# Substitutions in a nanobody against a galectin-2-like protein

Galectin-2-like target: MEMKMGMTFTIKGKIHNCIDSFYIKLGQGKDLLNLVFNPRFDESAIVLNSWDGTNWGQELRVDHMCFSPGSDVKFTMVFQGNQFQVTLPDGYVISFPNRTSALRLCKWSLRLLLSS

Starting nanobody, numbered sequentially along the chain: QVQLQESGGGLVQAGGSLRLSCAASGTTFSIRFMGWYRQAPGKERELVAGINRNGTTNYADSVKGRFTISRDNAKNTVYLQMNSLKPEDTAVYYCAVALRPSGSFGRPTKYWGQGTQVTVSS

Here is the predicted structure of the unmutated complex.
Amino acid sequence: MEMKMGMTFTIKGKIHNCIDSFYIKLGQGKDLLNLVFNPRFDESAIVLNSWDGTNWGQELRVDHMCFSPGSDVKFTMVFQGNQFQVTLPDGYVISFPNRTSALRLCKWSLRLLLSS
Amino acid sequence: QVQLQESGGGLVQAGGSLRLSCAASGTTFSIRFMGWYRQAPGKERELVAGINRNGTTNYADSVKGRFTISRDNAKNTVYLQMNSLKPEDTAVYYCAVALRPSGSFGRPTKYWGQGTQVTVSS
Repeated sequence: MEMKMGMTFTIKGKIHNCIDSFYIKLGQGKDLLNLVFNPRFDESAIVLNSWDGTNWGQELRVDHMCFSPGSDVKFTMVFQGNQFQVTLPDGYVISFPNRTSALRLCKWSLRLLLSS
Repeated sequence: QVQLQESGGGLVQAGGSLRLSCAASGTTFSIRFMGWYRQAPGKERELVAGINRNGTTNYADSVKGRFTISRDNAKNTVYLQMNSLKPEDTAVYYCAVALRPSGSFGRPTKYWGQGTQVTVSS
């Protein structure tokens, strides 16, 4: 799937009881990750970063946790060219810079366990 | 080497309360995360509650409103107050702690206690 500027990405599912974290990756294959959005239950925090093919960037750590193992989840991400906006299920908004010159995202991967 | 000593488990009737404690020793590093997991026979281990050093908590959906996690940073001790206990809360409860890893996006190393049995009878 190709993401274009202004495209909204809605994530909906159920968080498995037995996971320590989940993540959403937006990028251009395995070599370039513009955004990794990583709620970590075993750290009680949300961690965001980017991967430039060689190094992780500086992590953004948000001490806000509105996700729970075992609960339903619905939230959105918007690519705005120079940044991403993530709107959490409770309406809290996180902004994360797009650290590459690429204006188009060609790949994403999702690590959530969805139930019926 | 980090060592965890759990206490406070036992047998209780449904609707009752228990308070678990876990003291961490054997490290000079700040403990970033402390938490409680549980595992019933034949099931995977699951997070029950966690708390970071800034006081941000998270709870499994199944225990919200009934369980309260807290920590005493001076004693490196985490507590779980369990109220309104149900038979489905029966499990071995494990204390876990995490130190901050080196690196820019790494996962912390997790250390586990030996577990304490909680049994809730109907």

The structures and binding effects described here were all predicted by computation, and none was measured.

## Serine 104 to tyrosine

Changing serine 104 to tyrosine severely compromised predicted affinity relative to the starting nanobody, which served as the first template. Ser104, in CDR3, had only grazed the target's Glu59, yet with tyrosine there the binder could not be placed reliably. So faint a contact hardly explained the loss, although the loop may have lacked room for a large ring.

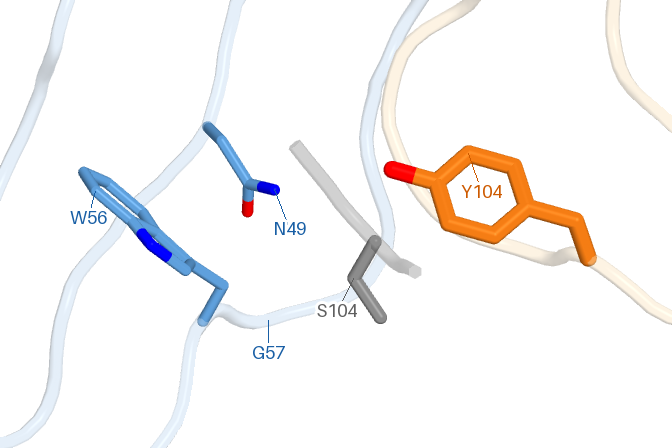
Serine 104 to tyrosine, laid onto the template's pose, with the old side chain in gray, the new one in orange and target residues Asn49, Trp56 and Gly57 in blue. Dashes in these pictures mark polar contacts in a single prediction; only those that persist from model to model count as bonds in the text.

## Phenylalanine 105 to tryptophan

Consider phenylalanine 105 to tryptophan, which worsened predicted binding. This CDR3 phenylalanine had rested against the target's Val36, Asn38, Val47, Asn49 and Trp56, with its backbone hydrogen-bonded to Arg40. The variant docked differently, and its tryptophan kept only the contact with Trp56. The indole was probably too large for the space the phenyl ring had occupied, and the template stayed as it was.

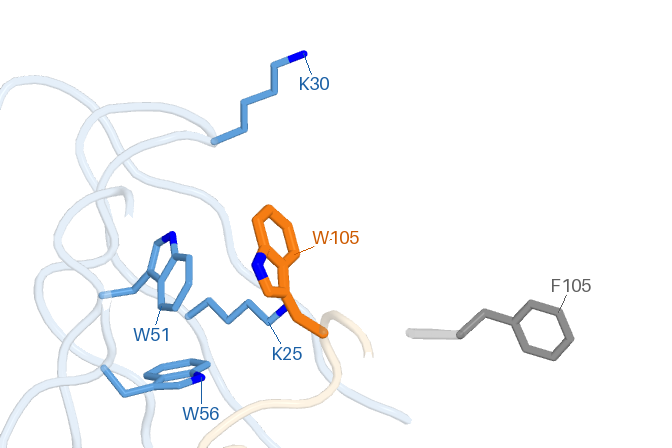
Phenylalanine 105 to tryptophan, with the old binder laid onto the new pose near target Lys25, Lys30, Trp51 and Trp56.

## Alanine 98 to valine

The modeled complex suggested that alanine 98 to valine greatly tightened binding compared with the template. Ala98, near the start of CDR3, had made no persistent contact, and valine merely brushed the target's Asp42. The gains lay further along the loop: the Gly103 backbone hydrogen-bonded to target Arg40, while Ser104 bonded to target Asn49 and settled against Trp56.

The binder's Arg32 also lost its close approach to the similarly charged target Arg61, though backbone bonds from binder Gly50 to target Ser44 and from binder Phe105 to target Arg40 disappeared. The branched valine may have acted indirectly, bracing CDR3 in a better-fitting shape. This variant became the template.

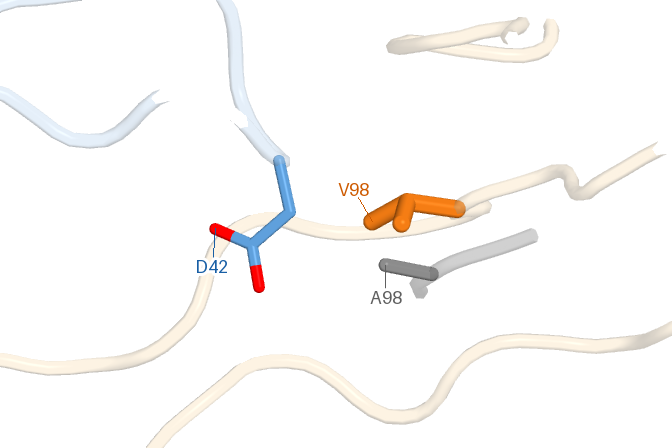
Alanine 98 to valine, beside target Asp42.

## Serine 102 to glycine

Grafting serine 102 to glycine onto the new template sharply loosened its predicted grip. The backbone of Ser102, in CDR3, had hydrogen-bonded to target Arg40 and Arg61, whereas glycine held no lasting contact. Its neighbors suffered too: Gly103 released target Arg40, and Ser104 lost its bonds to target Glu59. Binder Arg32 and Arg100 came near the like charges of target Arg61 and Arg40, respectively, and new packing of binder Asn58 against target Ser44 did not compensate. Glycine plausibly left the loop too flexible.

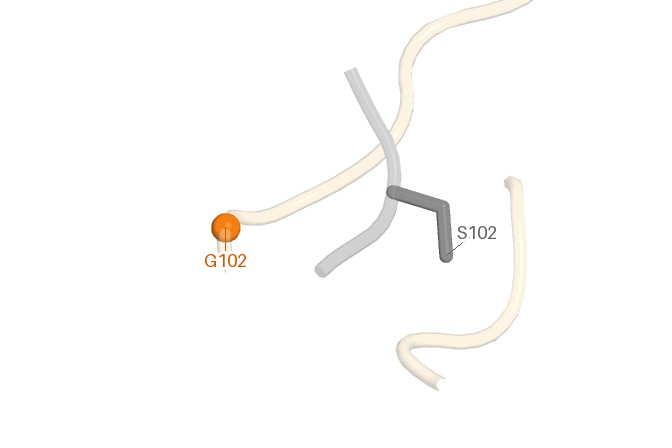
Serine 102 to glycine, with the old binder laid onto the new pose and no target residue near enough to draw.

## Asparagine 54 to phenylalanine, tyrosine 59 to histidine, serine 102 to threonine and arginine 107 to tyrosine

This variant combined asparagine 54 to phenylalanine and tyrosine 59 to histidine in CDR2 with serine 102 to threonine and arginine 107 to tyrosine in CDR3. In silico, its affinity fell far below the template's.

No dependable binding mode emerged. In the template, Asn54 had hydrogen-bonded to target Asp63, the Tyr59 backbone to target Ser68, and the Ser102 backbone to target Arg40 and Arg61, while Arg107 had formed a salt bridge with target Asp42. With all these sites altered together, no single substitution could be blamed.

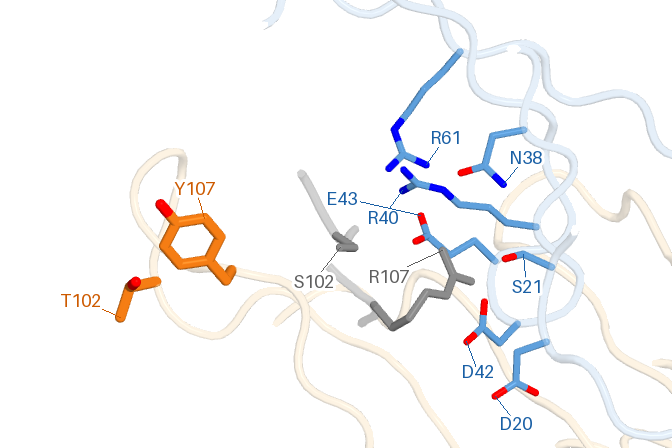
Arginine 107 to tyrosine and serine 102 to threonine, laid onto the template's pose among target residues including Arg40, Asp42, Glu43 and Arg61.

## Serine 102 to aspartate

Relative to the template, serine 102 to aspartate made the nanobody a much poorer predicted binder. A carboxylate might have seemed a natural partner for target Arg40 and Arg61, but serine had engaged them through its backbone, and the variant gave no trustworthy complex. Together with the glycine result, this suggested that local loop geometry mattered more here than complementary charge.

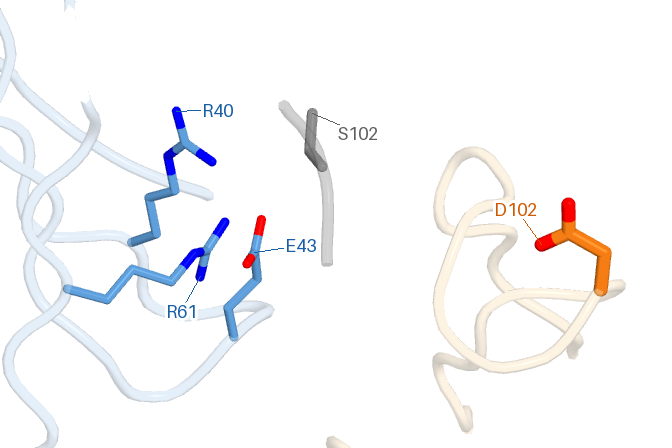
Serine 102 to aspartate, superposed on the template's pose beside target Arg40, Glu43 and Arg61.

## Serine 104 to aspartate

With serine 104 changed to aspartate, computed affinity was compromised. In the Val98 template, Ser104 had hydrogen-bonded to target Asn49 and Glu59 and lain against Trp56. Aspartate only skimmed Trp56, while binder Gly103 lost its bond to target Arg40 and binder Pro108 its packing against target Asp42. Repulsion from the target's Glu59 was a plausible cause, and serine was retained.

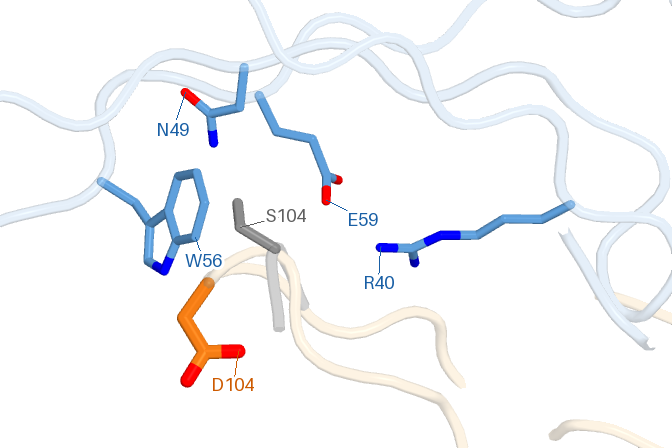
Serine 104 to aspartate, with target Arg40, Asn49, Trp56 and Glu59.

## Asparagine 52 to tyrosine, threonine 57 to tyrosine, asparagine 58 to leucine and serine 102 to leucine

Consider asparagine 52 to tyrosine, threonine 57 to tyrosine, asparagine 58 to leucine and serine 102 to leucine, which together made predicted binding far worse than the template's. In CDR2, Asn52 had hydrogen-bonded to the backbone of target Ser44, and Asn58 to Ser44 and the backbone of target Phe41. Thr57 had lightly touched target Ser44 and Met65.

The variant's position on the target was left uncertain. Replacing small polar groups with bulkier ones probably spoiled a close fit, but the CDR2 effects could not be separated from the loss of Ser102 in CDR3.

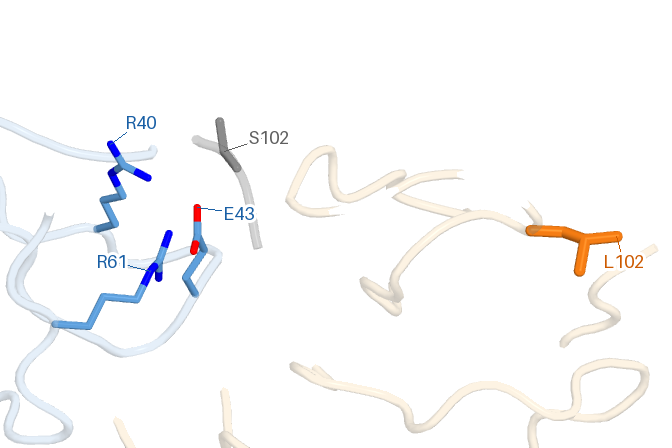
Serine 102 to leucine, laid onto the template's pose near target Arg40, Glu43 and Arg61.

## Glycine 50 to leucine

Modeling suggested that glycine 50 to leucine loosened binding drastically compared with the template. Gly50, at the start of CDR2, had been in glancing contact with target Ser44, and the leucine variant found no convincing placement. Glycine's value here may have been its lack of a side chain, which would let the target's Phe41 to Ser44 stretch approach closely.

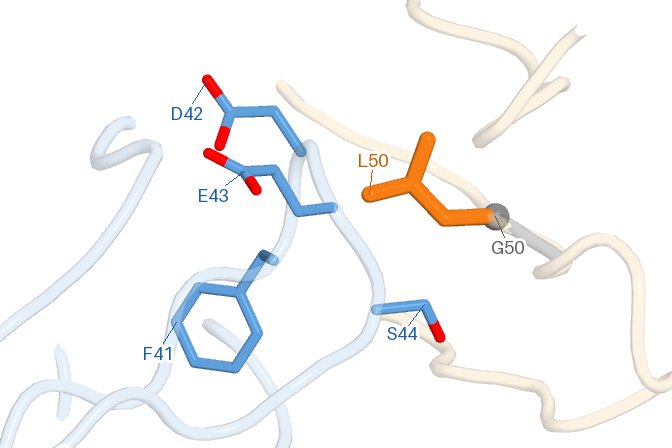
Glycine 50 to leucine, superposed on the template's pose with target Phe41, Asp42, Glu43 and Ser44.

## Asparagine 52 to threonine

Introducing asparagine 52 to threonine into the template greatly weakened its predicted hold on the target. This CDR2 asparagine had nestled against target Ser44 and hydrogen-bonded to its backbone. With threonine, no reliable complex was obtained. Though also polar, threonine is shorter and branches near the main chain, so it probably could not reproduce the amide's reach.

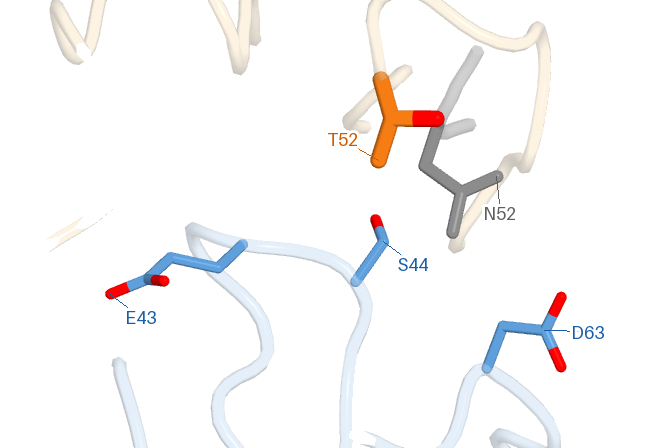
Asparagine 52 to threonine, with target Glu43, Ser44 and Asp63.

## Arginine 107 to tyrosine

In silico, arginine 107 to tyrosine on its own caused a steep decline in affinity from the template. The CDR3 arginine had formed a salt bridge with target Asp42 despite lying close to target Arg40, whereas tyrosine made no consistent contact. The salt bridge was apparently worth more than any relief from the nearby positive charge.

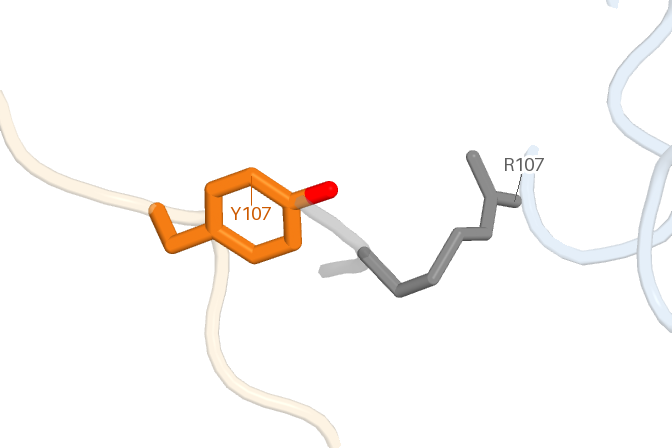
Arginine 107 to tyrosine, with the old binder laid onto the new pose and no target residue within drawing range.

## Asparagine 54 to histidine

Relative to the template, asparagine 54 to histidine gave a roughly equivalent predicted binder. Asn54, in CDR2, had both leaned on and hydrogen-bonded to target Asp63, and histidine preserved the hydrogen bond. A ring nitrogen seemed an adequate stand-in for the amide, but the substitution was not carried forward.

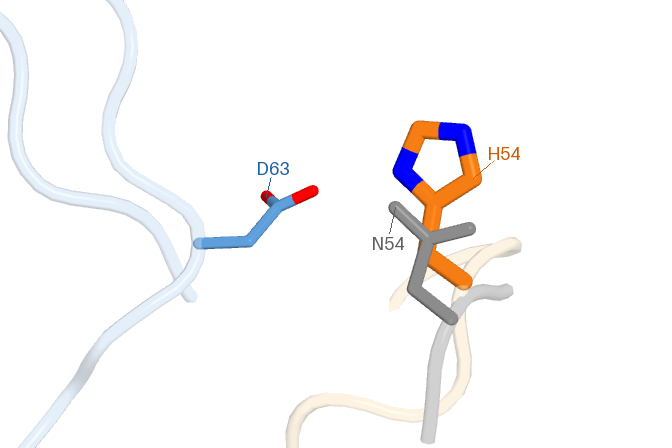
Asparagine 54 to histidine, beside target Asp63.

## Proline 108 to arginine

Predicted affinity for proline 108 to arginine was improved over the template. Pro108, in CDR3, had simply rested on target Asp42 and Glu43. Arginine kept that packing, formed salt bridges with both carboxylates and hydrogen-bonded to target Ser21. It also lay against target Arg40, but attraction to the acidic pair presumably outweighed that repulsion. This variant, carrying Val98 and Arg108, became the template.

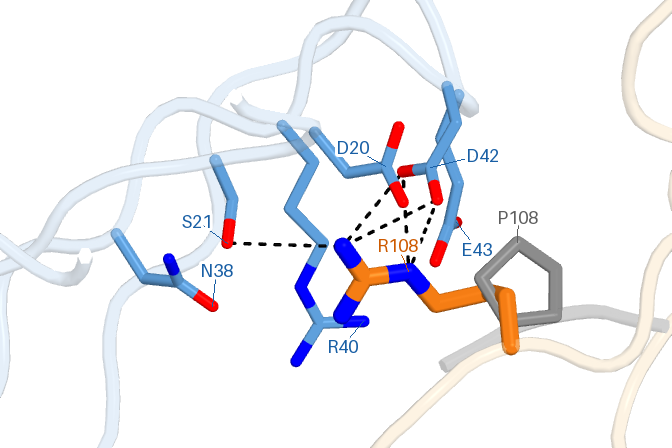
Proline 108 to arginine, with target Asp20, Ser21, Asn38, Arg40, Asp42 and Glu43.

## Tyrosine 59 to serine

Consider tyrosine 59 to serine, which left predicted binding about where it was. This CDR2 position hydrogen-bonded to target Ser68 through its backbone both before and after, which probably explained why the ring was dispensable. Binder Thr56 and Asn58 gained backbone bonds to target Ser44 without evident benefit, and the template kept its tyrosine.

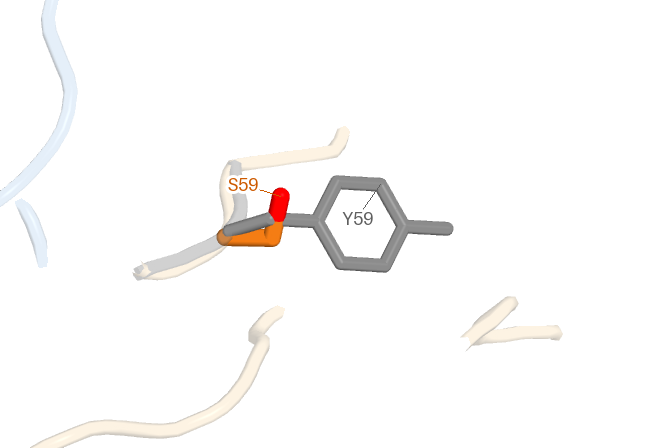
Tyrosine 59 to serine, with no target residue close enough to be shown.

## Phenylalanine 33 to leucine

The modeled complex suggested that phenylalanine 33 to leucine made binding much looser than the template's. The CDR1 ring had spanned target Phe41, Asp42, Glu43 and Ser44, while leucine reached only Glu43. Hydrophobicity alone seemed insufficient, and covering this stretch likely depended on the broad, flat aromatic face.

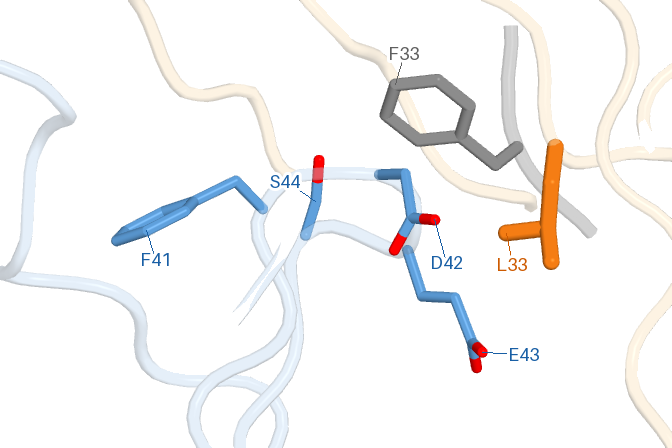
Phenylalanine 33 to leucine, with target Phe41, Asp42, Glu43 and Ser44.

## Phenylalanine 105 to methionine

Grafting phenylalanine 105 to methionine onto the template left its computed grip essentially unchanged. In this template, Phe105 had contacted target Val36 and Trp56. Methionine kept Trp56 and exchanged Val36 for target Tyr23. Its flexible, nonpolar chain could apparently adapt to this surface where the bulkier tryptophan had not. The template remained the same.

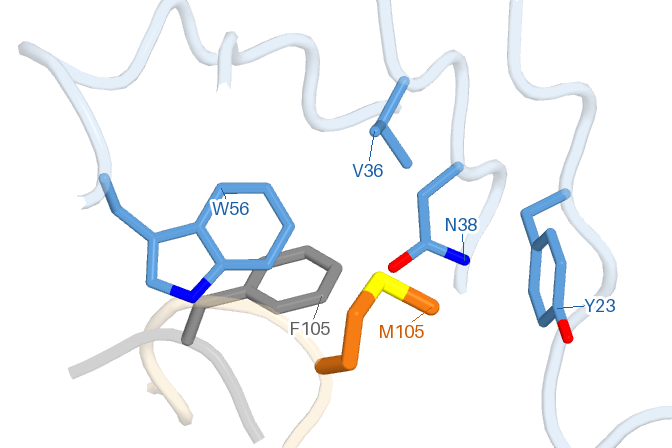
Phenylalanine 105 to methionine, with the old binder laid onto the new pose near target Tyr23, Val36, Asn38 and Trp56.

## Asparagine 54 to alanine, serine 104 to proline, phenylalanine 105 to methionine and arginine 108 to proline

This variant joined asparagine 54 to alanine in CDR2 with serine 104 to proline, phenylalanine 105 to methionine and arginine 108 to proline in CDR3. In silico, its affinity improved over the template, which it replaced.

Ala54 still touched target Asp63 but gave up the hydrogen bond. Where Ser104 had by now only grazed target Glu59, Pro104 sat against target Trp56 and made a backbone hydrogen bond to Arg40. Met105 again traded target Val36 for Tyr23 while keeping Trp56. The restored Pro108 retained only packing against target Asp42, surrendering arginine's salt bridges and its bond to target Ser21. Elsewhere, backbone bonds formed from binder Thr56 to target Ser44 and from binder Ser102 to target Arg40 and Glu43.

Proline at 104 may have stiffened the loop while offering a nonpolar ring to the target's indole, but no variant isolated it, so the credit belonged to the combination.

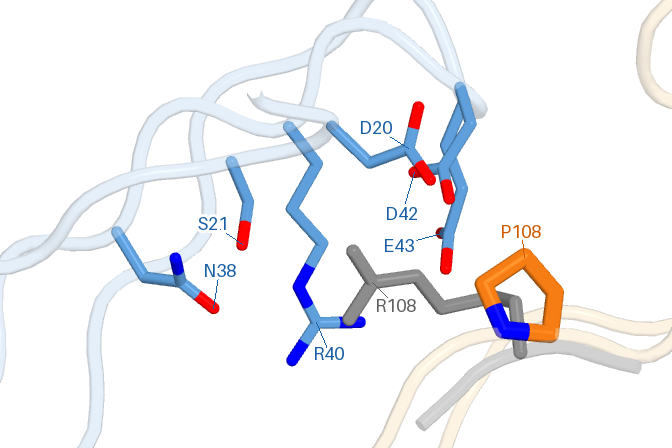
Arginine 108 to proline, with target Asp20, Ser21, Asn38, Arg40, Asp42 and Glu43.

## The resulting nanobody

That last variant was the best overall, with a confidently modeled interface and far stronger predicted binding than the starting nanobody. Its net substitutions were asparagine 54 to alanine, alanine 98 to valine, serine 104 to proline and phenylalanine 105 to methionine.

Final sequence: QVQLQESGGGLVQAGGSLRLSCAASGTTFSIRFMGWYRQAPGKERELVAGINRAGTTNYADSVKGRFTISRDNAKNTVYLQMNSLKPEDTAVYYCAVVLRPSGPMGRPTKYWGQGTQVTVSS

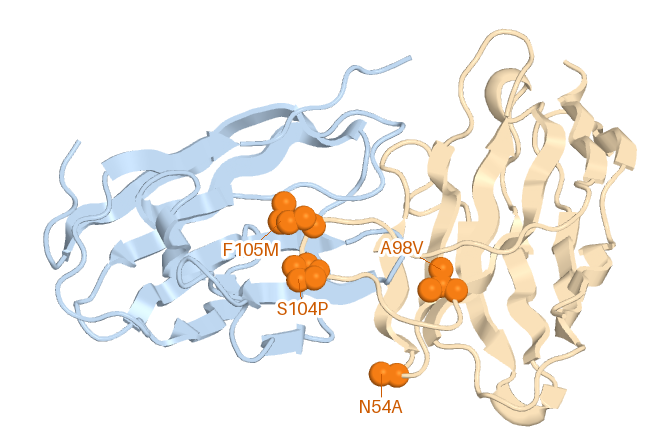
The whole final complex, with the target in pale blue, the binder in pale orange and side chains differing from the start as orange spheres.

## What the target wanted from a binder

The predictions favored a close fit around the target's Arg40 to Ser44 stretch. On the binder, that meant an aromatic ring at 33, glycine at 50, asparagine at 52 and a positive side chain at 107 facing target Asp42 and Glu43. Binder Asn58 added hydrogen bonds, Lys110 paired with target Asp20 and Asp42, and framework residues Glu44, Leu47, Asp61 and Lys64 extended the interface, though none of these was varied alone.

Within CDR3, the models favored valine at 98 and serine at 102, probably for loop shape. Facing target Trp56, they preferred a compact, uncharged residue at 104 (serine, or proline in the final combination) and phenylalanine or methionine at 105. Arginine at 108 helped on its own but was not essential, and CDR2 positions 54 and 59 tolerated some change.

The predictions argued against added bulk at 50, tyrosine at 104, tryptophan at 105, aspartate at 102 or 104, and glycine at 102. They also disfavored giving up the ring at 33, the amide at 52 or the charge at 107.